Researcher: The target is the addiction module toxin RelE, from the Bacteroidota/Chlorobiota group: MKVHLIRKETIQAYTLKNARSKSSFRLWLTAIRFADWQAPEDIQDTFGAADLLGNGSNRVVFDIGGNNYRMICKYAFGEKQVHLFVCWIGTHAAYDKLCKHNEQYTVNLY

The starting nanobody, numbered sequentially along its chain, is: QVQLVESGGGLVQVGGSLRLSCVVSGSTLDEYLLGWYRQAPGKRREMVADIFGDSNPDYAGSVKGRFTISRDNAKKTSYLQMNNVKPEDTGVYYCRLRGDDEYWGQGTQVTVSS

The predicted pose of the binder on its target:
């Protein structure tokens, strides 16, 4: 199934405020356009370093720009497409702080 | 012309139960992440529960096991069943549709008496 991203504009707004992230997110957006996922494990076929959070959260964490940025998304597998909701974007250090408080499972900035 | 109207809020005793409703007009529930959020005075709005289609619901850790989100597509209504309520559950509860567009209700007050 193709991926329906909610929303590309959220990522674009982040890159406007964090200009050094722009090329890394462009590569990620290009890869997502060609993704074909049938189950959550297939996300790792497109993004080998992606971390499926589990704990019933339906969340995945993407590495953006290697160790520079993290993006948390919530996924939902529909009948015709995978819906992917951006929940949080930040630096690797900010992501580590979220994890110390177990907020990666529930945070939603968007 | 999409509108979300919450109802069912009010005063509830600690350990009691309350059911919130959100009626949607001007749209279907299809293709939206359907959510309930809450905001206590002086705090940020936080996710309480959400659901997409027939998938498993997601819950904040503080409400898991006590609250249940559900939906009725025919009635275009979302429900939040709140059981065994605690003082920290006090706040304004908002329903949300999230997709290519985003819609919020105006909120319904829940007050848990200690």
């Amino acid at each position: 199934m193709k991926v329906h991203l909610i929303r590309k504009e959220t990522i674009q707004a982040y890159t406007l405020k964090n200009a050094r992230s722009k090329s890394s997110f462009r590569l990620w957006l290009t890869a997502i356009r060609f993704a074909d996922w049938q189950a959550p494990e297939d996300i790792q076929d497109t993004f080998g370093a992606a971390d499926l959070l589990g704990n019933g959260s339906n969340r995945v964490v993407f590495d953006i720009g290697g160790n520079n940025y993290r993006m948390i998304c919530k996924y939902a597998f529909g009948e015709k497409q995978v819906h992917l909701f951006v929940c949080w974007i930040g630096t690797h250090a900010a992501y580590d702080k979220l994890c110390k408080h177990n907020e990666q499972y529930t945070v939603n900035l968007y | 012309q999409v509108q979300l109207v919450e109802s069912g809020g009010g005063l509830v005793q600690v350990g009691g139960s309350l059911r919130l409703s959100c009626v949607v007009s001007g749209s279907t529930l299809d293709e939206y992440l359907l959510g309930w959020y809450r905001q206590a005075p002086g705090k940020r709005r936080e996710m309480v529960a959400d659901i997409f289609g027939d998938s498993n619901p997601d819950y904040a850790g503080s409400v898991k096991g006590r609250f249940t989100i559900s939906r009725d597509n025919a009635k275009k209504t979302s429900y939040l069943q709140m059981n065994n309520v605690k003082p920290e559950d006090t706040g304004v509860y908002y329903c949300r549709l999230r997709g290519d567009d985003e819609y919020w209700g105006q909120g319904t007050q829940v007050t848990v008496s200690s």

Modeller: Every structure and binding outcome here is computed, not measured.

Researcher: Is binding better after F52L and D58E in the nanobody's CDR2, or not?

Modeller: Not. It's predicted to be worse. Phe52 rests against the target's Ala76, His83 and Phe85, and the smaller leucine loses His83, though the binder's Glu31 now touches it. Glu58 keeps aspartate's salt bridge to target Lys74, leaves Ser57 and adds a bridge to Arg59. The lost ring may outweigh that gain, but the two mutations can't be separated. The starting design remains the incumbent.

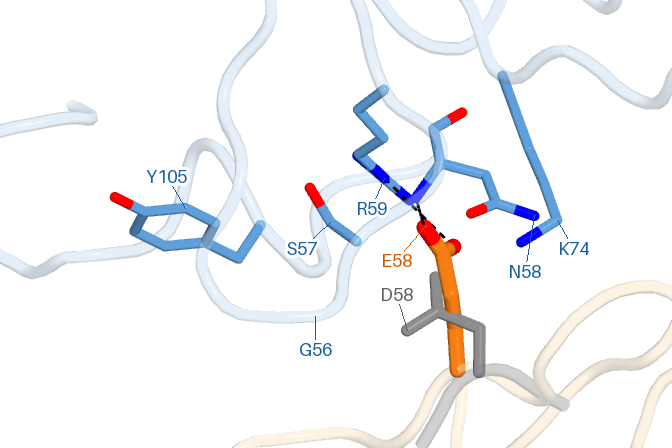
D58E near target Arg59 and Lys74, with the old side chain gray, the new one orange and target residues blue. These views use one predicted model apiece and draw its polar contacts as dashes; some don't hold up in repeat predictions, and the text doesn't count them.

Researcher: Suppose someone swaps in R98N and D100S in CDR3. Would that be an upgrade?

Modeller: Yes, a predicted upgrade. Arg98 lies against the target's Phe85 and Tyr110 and hydrogen-bonds to its Val86 backbone, whereas Asn98 hydrogen-bonds to target Arg7. Ser100 gives up aspartate's hydrogen bonds to target His4 and Arg7. Elsewhere, binder Glu31 meets target His83, Met47 meets Asn108, and Arg96 ends up near the like-charged Arg7. A neutral amide may suit Arg7's surroundings better than an arginine, though neither mutation can take the credit alone. This candidate becomes the incumbent.

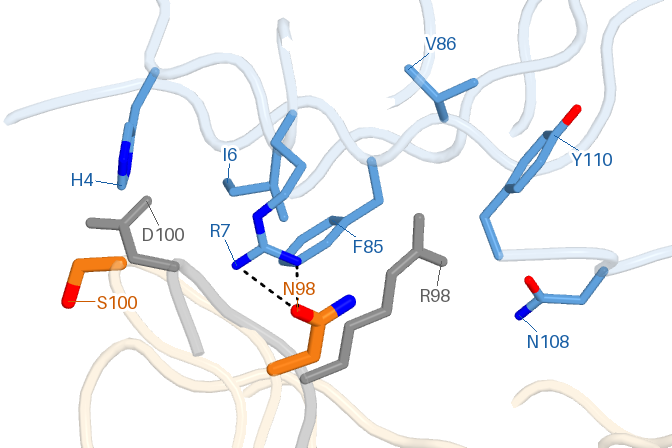
R98N and D100S with target His4, Arg7, Phe85, Val86 and Tyr110.

Researcher: Estimate whether Y59V in CDR2 improves, impairs or maintains binding.

Modeller: It likely maintains it. Tyrosine and valine both only graze target Thr106, so the ring seems to contribute little. A new hydrogen bond from binder Asn56 to the target's Gly56 backbone brings no clear gain, and the incumbent keeps Tyr59.

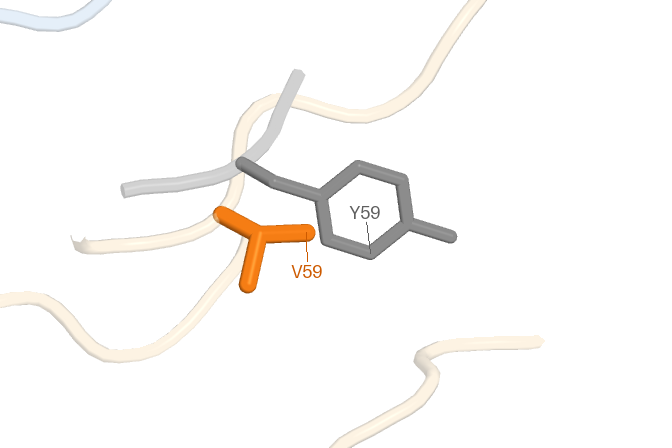
Y59V, with no target residue near enough to draw.

Researcher: Does binding survive D50L and Y59H, both in CDR2, intact?

Modeller: No, it's predicted to weaken sharply, with no reliable placement on the target. The incumbent's Asp50 forms a salt bridge with target Lys74 and a hydrogen bond with Asn108, and leucine's side chain can make neither. Since peripheral position 59 tolerates valine, D50L is the likelier cause, though histidine could contribute.

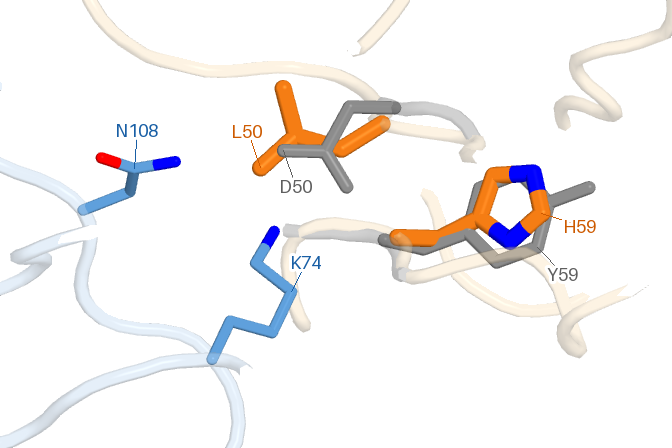
D50L and Y59H overlaid on the incumbent's pose, with target Lys74 and Asn108.

Researcher: Is binding better after G99N in CDR3, or not?

Modeller: Not. The prediction is worse. Asn99 keeps glycine's backbone hydrogen bond to target Arg7 and adds bonds to His4 and His83. Binder Ser100 also bonds to His4, while Glu31 loses its packing against His83. These contacts don't readily explain the decline. Perhaps the loop needs glycine's small size or backbone freedom.

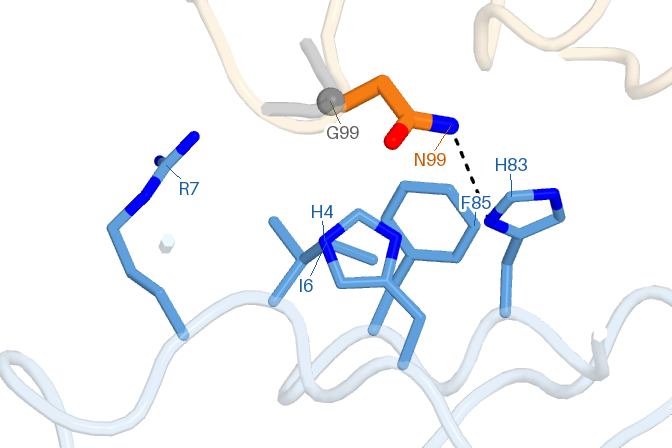
G99N with target His4, Arg7 and His83.

Researcher: Would swapping in G99D be an upgrade?

Modeller: No, a large predicted downgrade, without a dependable bound structure. An acid might seem a natural partner for target Arg7, but Gly99 binds that residue through its backbone. Adding a side chain may disturb that arrangement.

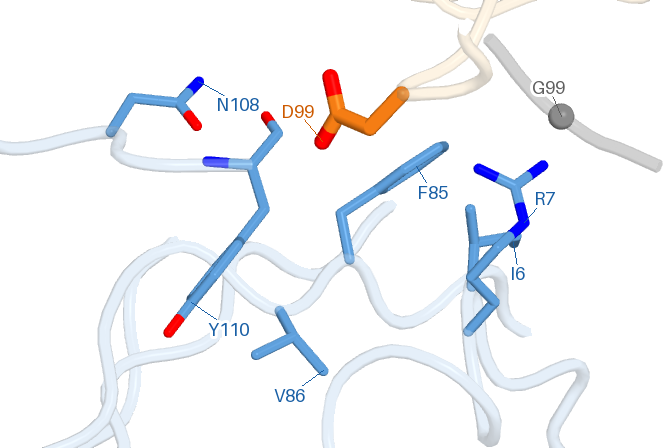
G99D overlaid on the incumbent's pose, with target Ile6, Arg7 and Phe85.

Researcher: What's your estimate for L33I in CDR1 together with G99E?

Modeller: They likely impair binding severely, and the docking becomes uncertain. The incumbent's Leu33 leans on target Phe85, and isoleucine branches closer to the backbone, which could alter that fit. But the other Gly99 replacements already lose ground, so glutamate could account for this alone.

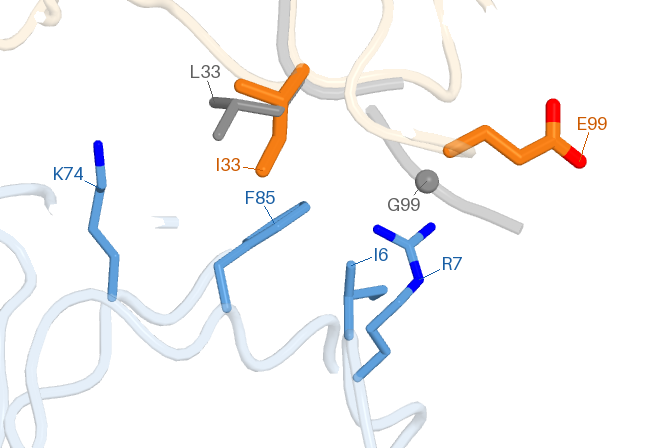
G99E and L33I overlaid on the incumbent's pose, with target Arg7 and Phe85.

Researcher: Does binding survive R96Y in CDR3?

Modeller: No, it's predicted to weaken greatly, and no trustworthy complex emerges. Arg96 sits near the positive target Arg7, but it also hydrogen-bonds to the backbone of target Tyr110. Tyrosine removes the like charge yet probably can't reproduce that bond or fit the same space.

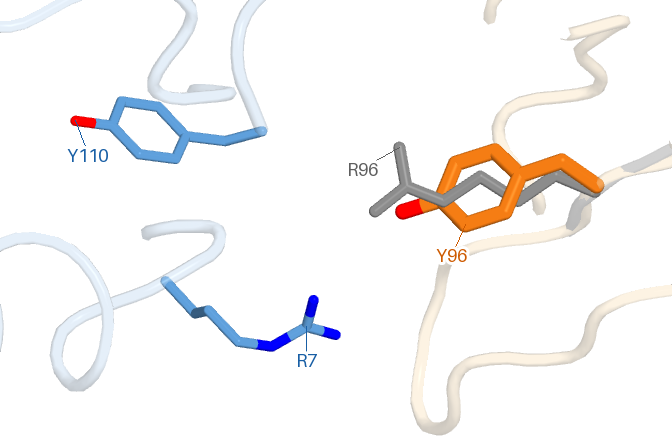
R96Y overlaid on the incumbent's pose, with target Arg7 and Tyr110.

Researcher: Is binding better after E31D in CDR1 and N98E in CDR3?

Modeller: It's predicted to be much worse, with the binding mode unresolved. Glu31 touches and hydrogen-bonds to target His83, which the shorter aspartate may not reach. Asn98 hydrogen-bonds to target Arg7, and glutamate changes both length and charge there. Either could be responsible.

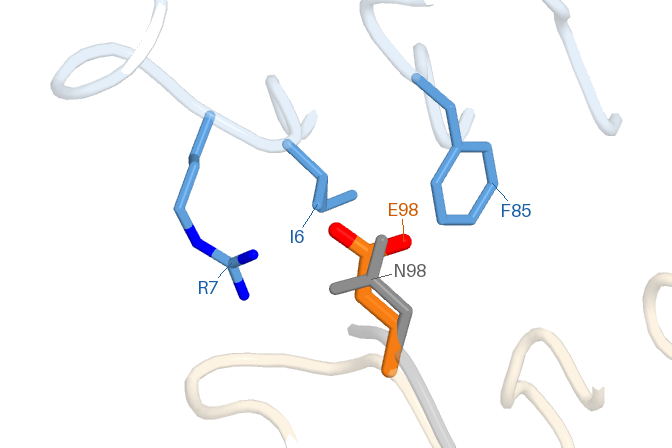
N98E overlaid on the incumbent's pose, with target Ile6, Arg7 and Phe85.

Researcher: Suppose someone swaps in E102D in CDR3. Is that an upgrade?

Modeller: Yes, the predictions make it an upgrade. Glu102 only brushes target Arg7, whereas Asp102 settles against it and forms a salt bridge. Binder Glu31 also gains a hydrogen bond to the target's Glu79 backbone. The charge is unchanged, so the shorter side chain apparently positions it better. The incumbent now carries R98N, D100S and E102D.

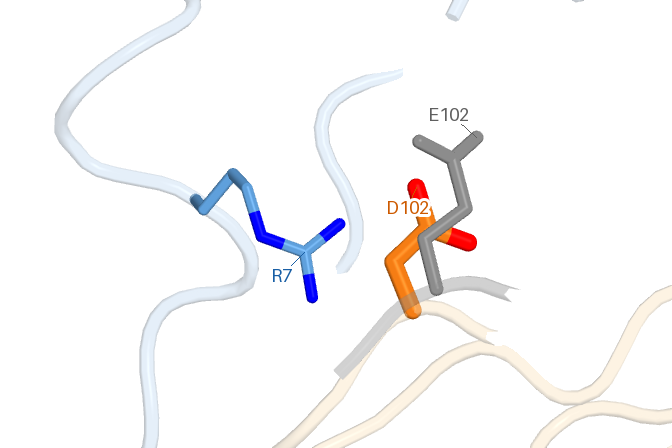
E102D with target Arg7.

Researcher: Estimate whether G99R improves, impairs or maintains binding.

Modeller: It likely impairs it heavily, leaving no convincing pose. Arginine brings bulk and positive charge to where glycine's backbone bonds to target Arg7. Repulsion may contribute, but neutral and acidic replacements also suffer, so the shared problem is probably having a side chain at all.

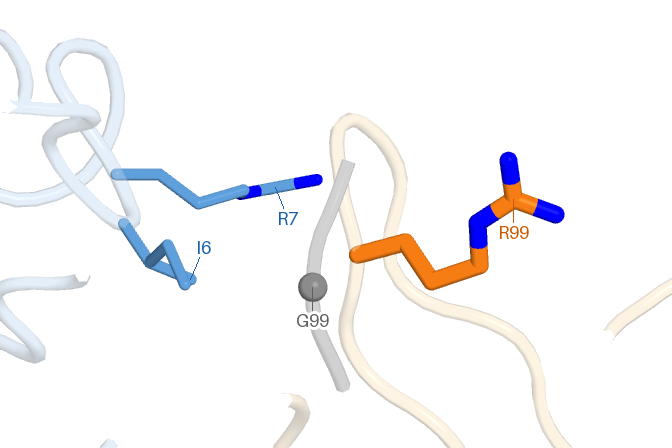
G99R with target Ile6 and Arg7.

Researcher: Does binding survive D50G intact?

Modeller: No, predicted binding weakens drastically. Aspartate's links to target Lys74 and Asn108 vanish, and glycine makes no consistent contact in their place. Binder Phe52 picks up target Phe85, while Glu31 loses its bond to the Glu79 backbone. This lone mutation supports Asp50 as a polar anchor.

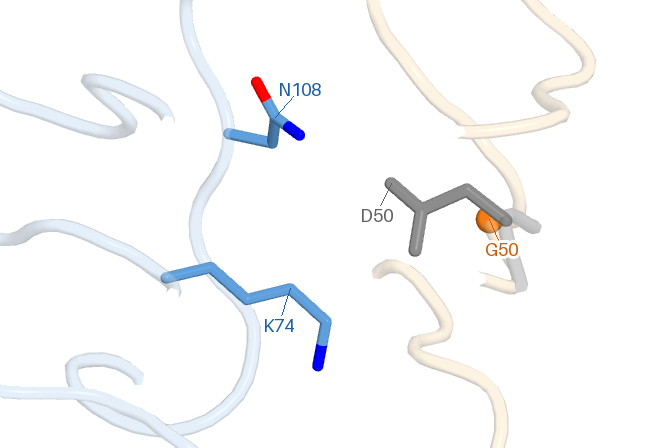
D50G with target Lys74 and Asn108.

Researcher: Is binding better after L33F and F52E, or not?

Modeller: Not. It's predicted to be far worse, and the nanobody can't be placed with confidence. Leu33 meets target Phe85, while the incumbent's Phe52 covers Ala76, Gly78 and His83. A ring at 33 may crowd this largely nonpolar patch, and a charge at 52 may be costly to bury.

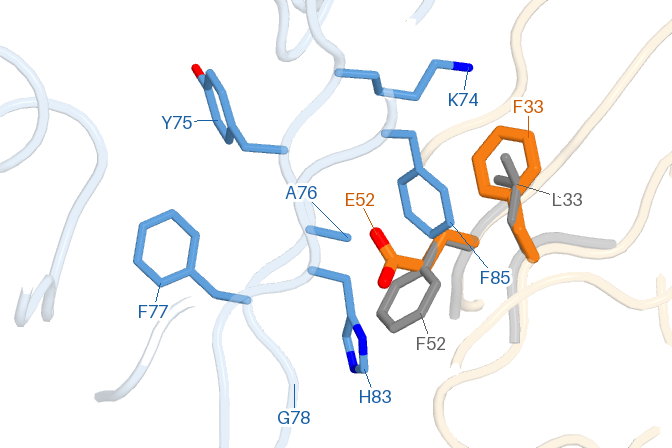
F52E and L33F overlaid on the incumbent's pose, with target Ala76, Gly78, His83 and Phe85.

Researcher: Would L33V, with D101N in CDR3, be an upgrade?

Modeller: No, a steep predicted downgrade, with no credible docking. Valine may fall short of target Phe85, which leucine reaches. Asp101 has only marginal contact with target Arg7, but neutralizing it could remove some longer-range attraction. Their shares are unknown.

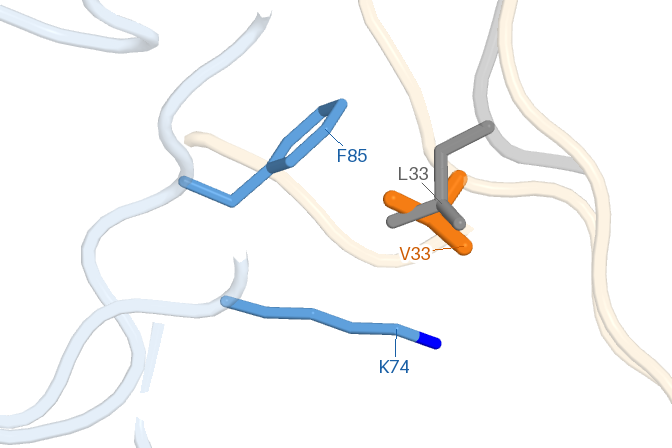
L33V with target Lys74 and Phe85.

Researcher: What do you estimate for F52R and N98S?

Modeller: They likely impair binding badly, and the modelled orientation is unreliable. Arginine replaces the ring against target Ala76, Gly78 and His83 with a flexible, charged chain. The incumbent's Asn98 both bonds to target Arg7 and touches Phe85, and serine may be too short to do both.

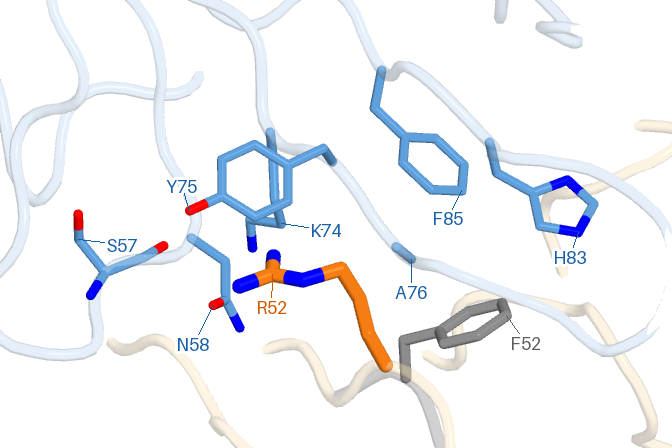
F52R overlaid on the incumbent's pose, with target Lys74, Ala76, His83 and Phe85.

Researcher: Does binding survive F52L combined with D101Y?

Modeller: No, it's expected to weaken markedly, with no well-defined complex. Leucine offers target Ala76, Gly78 and His83 less surface than phenylalanine, while tyrosine trades an acid for a bulky ring at the edge of target Arg7. Both candidates containing F52L decline, but each has a second mutation.

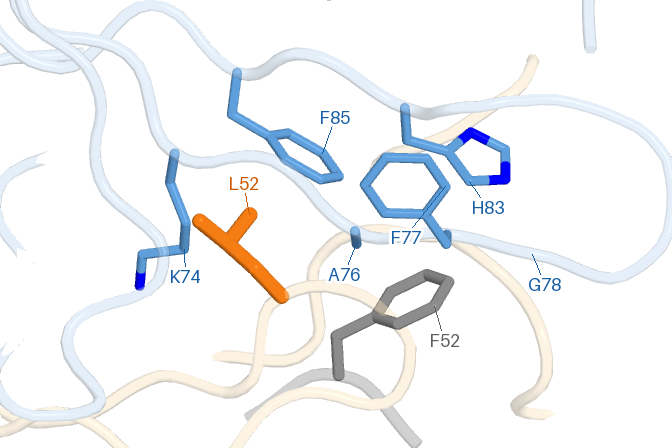
F52L overlaid on the incumbent's pose, with target Ala76, Gly78 and His83.

Researcher: Is binding better after E31Y and D102E?

Modeller: No, the prediction is much worse, and the pose is in doubt. Tyrosine removes a like charge near target Glu79, but risks Glu31's hydrogen bonds to that residue's backbone and to His83. D102E reverses the mutation that brings the salt bridge with target Arg7, which plausibly explains part of the drop.

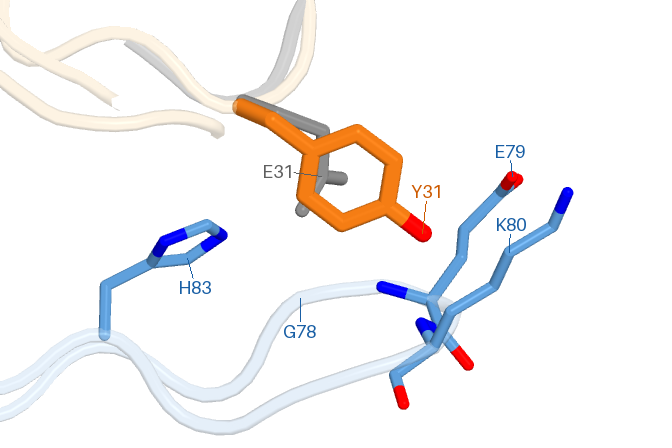
E31Y overlaid on the incumbent's pose, with target Glu79 and His83.

Researcher: Suppose someone swaps in F52W and N98Y. Would that be an upgrade?

Modeller: No, a major predicted downgrade. Trp52 keeps target Ala76 and His83, exchanging Gly78 for Phe85. Tyr98 lies against target Ile6, Arg7 and Phe85 but lacks asparagine's hydrogen bond to Arg7. Binder Asp102 loses its salt bridge to Arg7, and Arg96 is no longer close to that residue. The larger rings seem to add packing at the expense of this polar network.

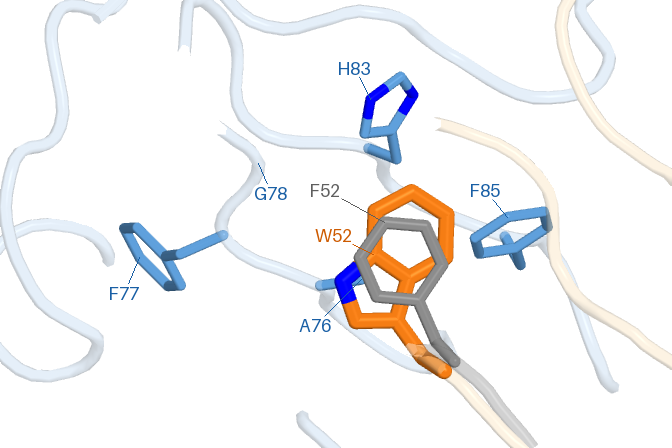
F52W with target Ala76, Gly78, His83 and Phe85.

Researcher: Which design is best overall?

Modeller: The incumbent with R98N, D100S and E102D. It's predicted to bind far better than the start, with moderate confidence in its interface. Its sequence is: QVQLVESGGGLVQVGGSLRLSCVVSGSTLDEYLLGWYRQAPGKRREMVADIFGDSNPDYAGSVKGRFTISRDNAKKTSYLQMNNVKPEDTGVYYCRLNGSDDYWGQGTQVTVSS

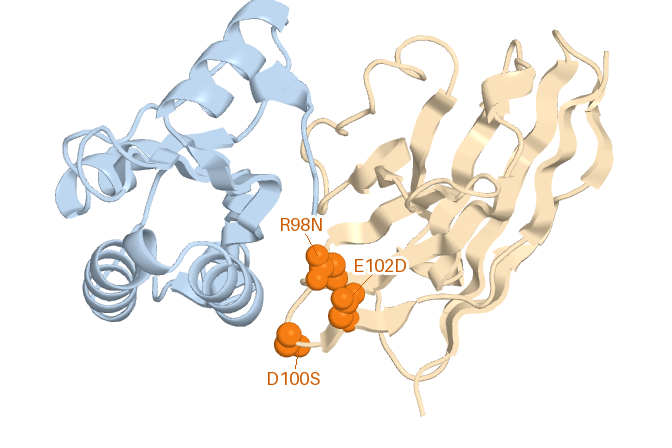
The final complex, with the target pale blue, the binder pale orange and side chains that differ from the start as orange spheres.

Researcher: What does this target want from a binder?

Modeller: The predictions favor compact polar groups around the target's Arg7: an amide at binder position 98, a short acid at 102 and glycine at 99. They favor keeping Asp50 against target Lys74 and Asn108, and Arg96 against the Tyr110 backbone. The binder's Asp58 adds salt bridges to target Arg59 and Lys74, while its framework Tyr37 and Met47 meet Tyr110 and Asn108.

On the target patch spanning Ala76, His83 and Phe85, they favor the binder's Leu33 and Phe52, with Glu31 hydrogen-bonding alongside, though that evidence comes only from paired mutations. Position 59 tolerates valine. They disfavor adding a side chain at 99, removing the acid at 50, and trading the polar bonds at 96 or 98 for aromatic bulk.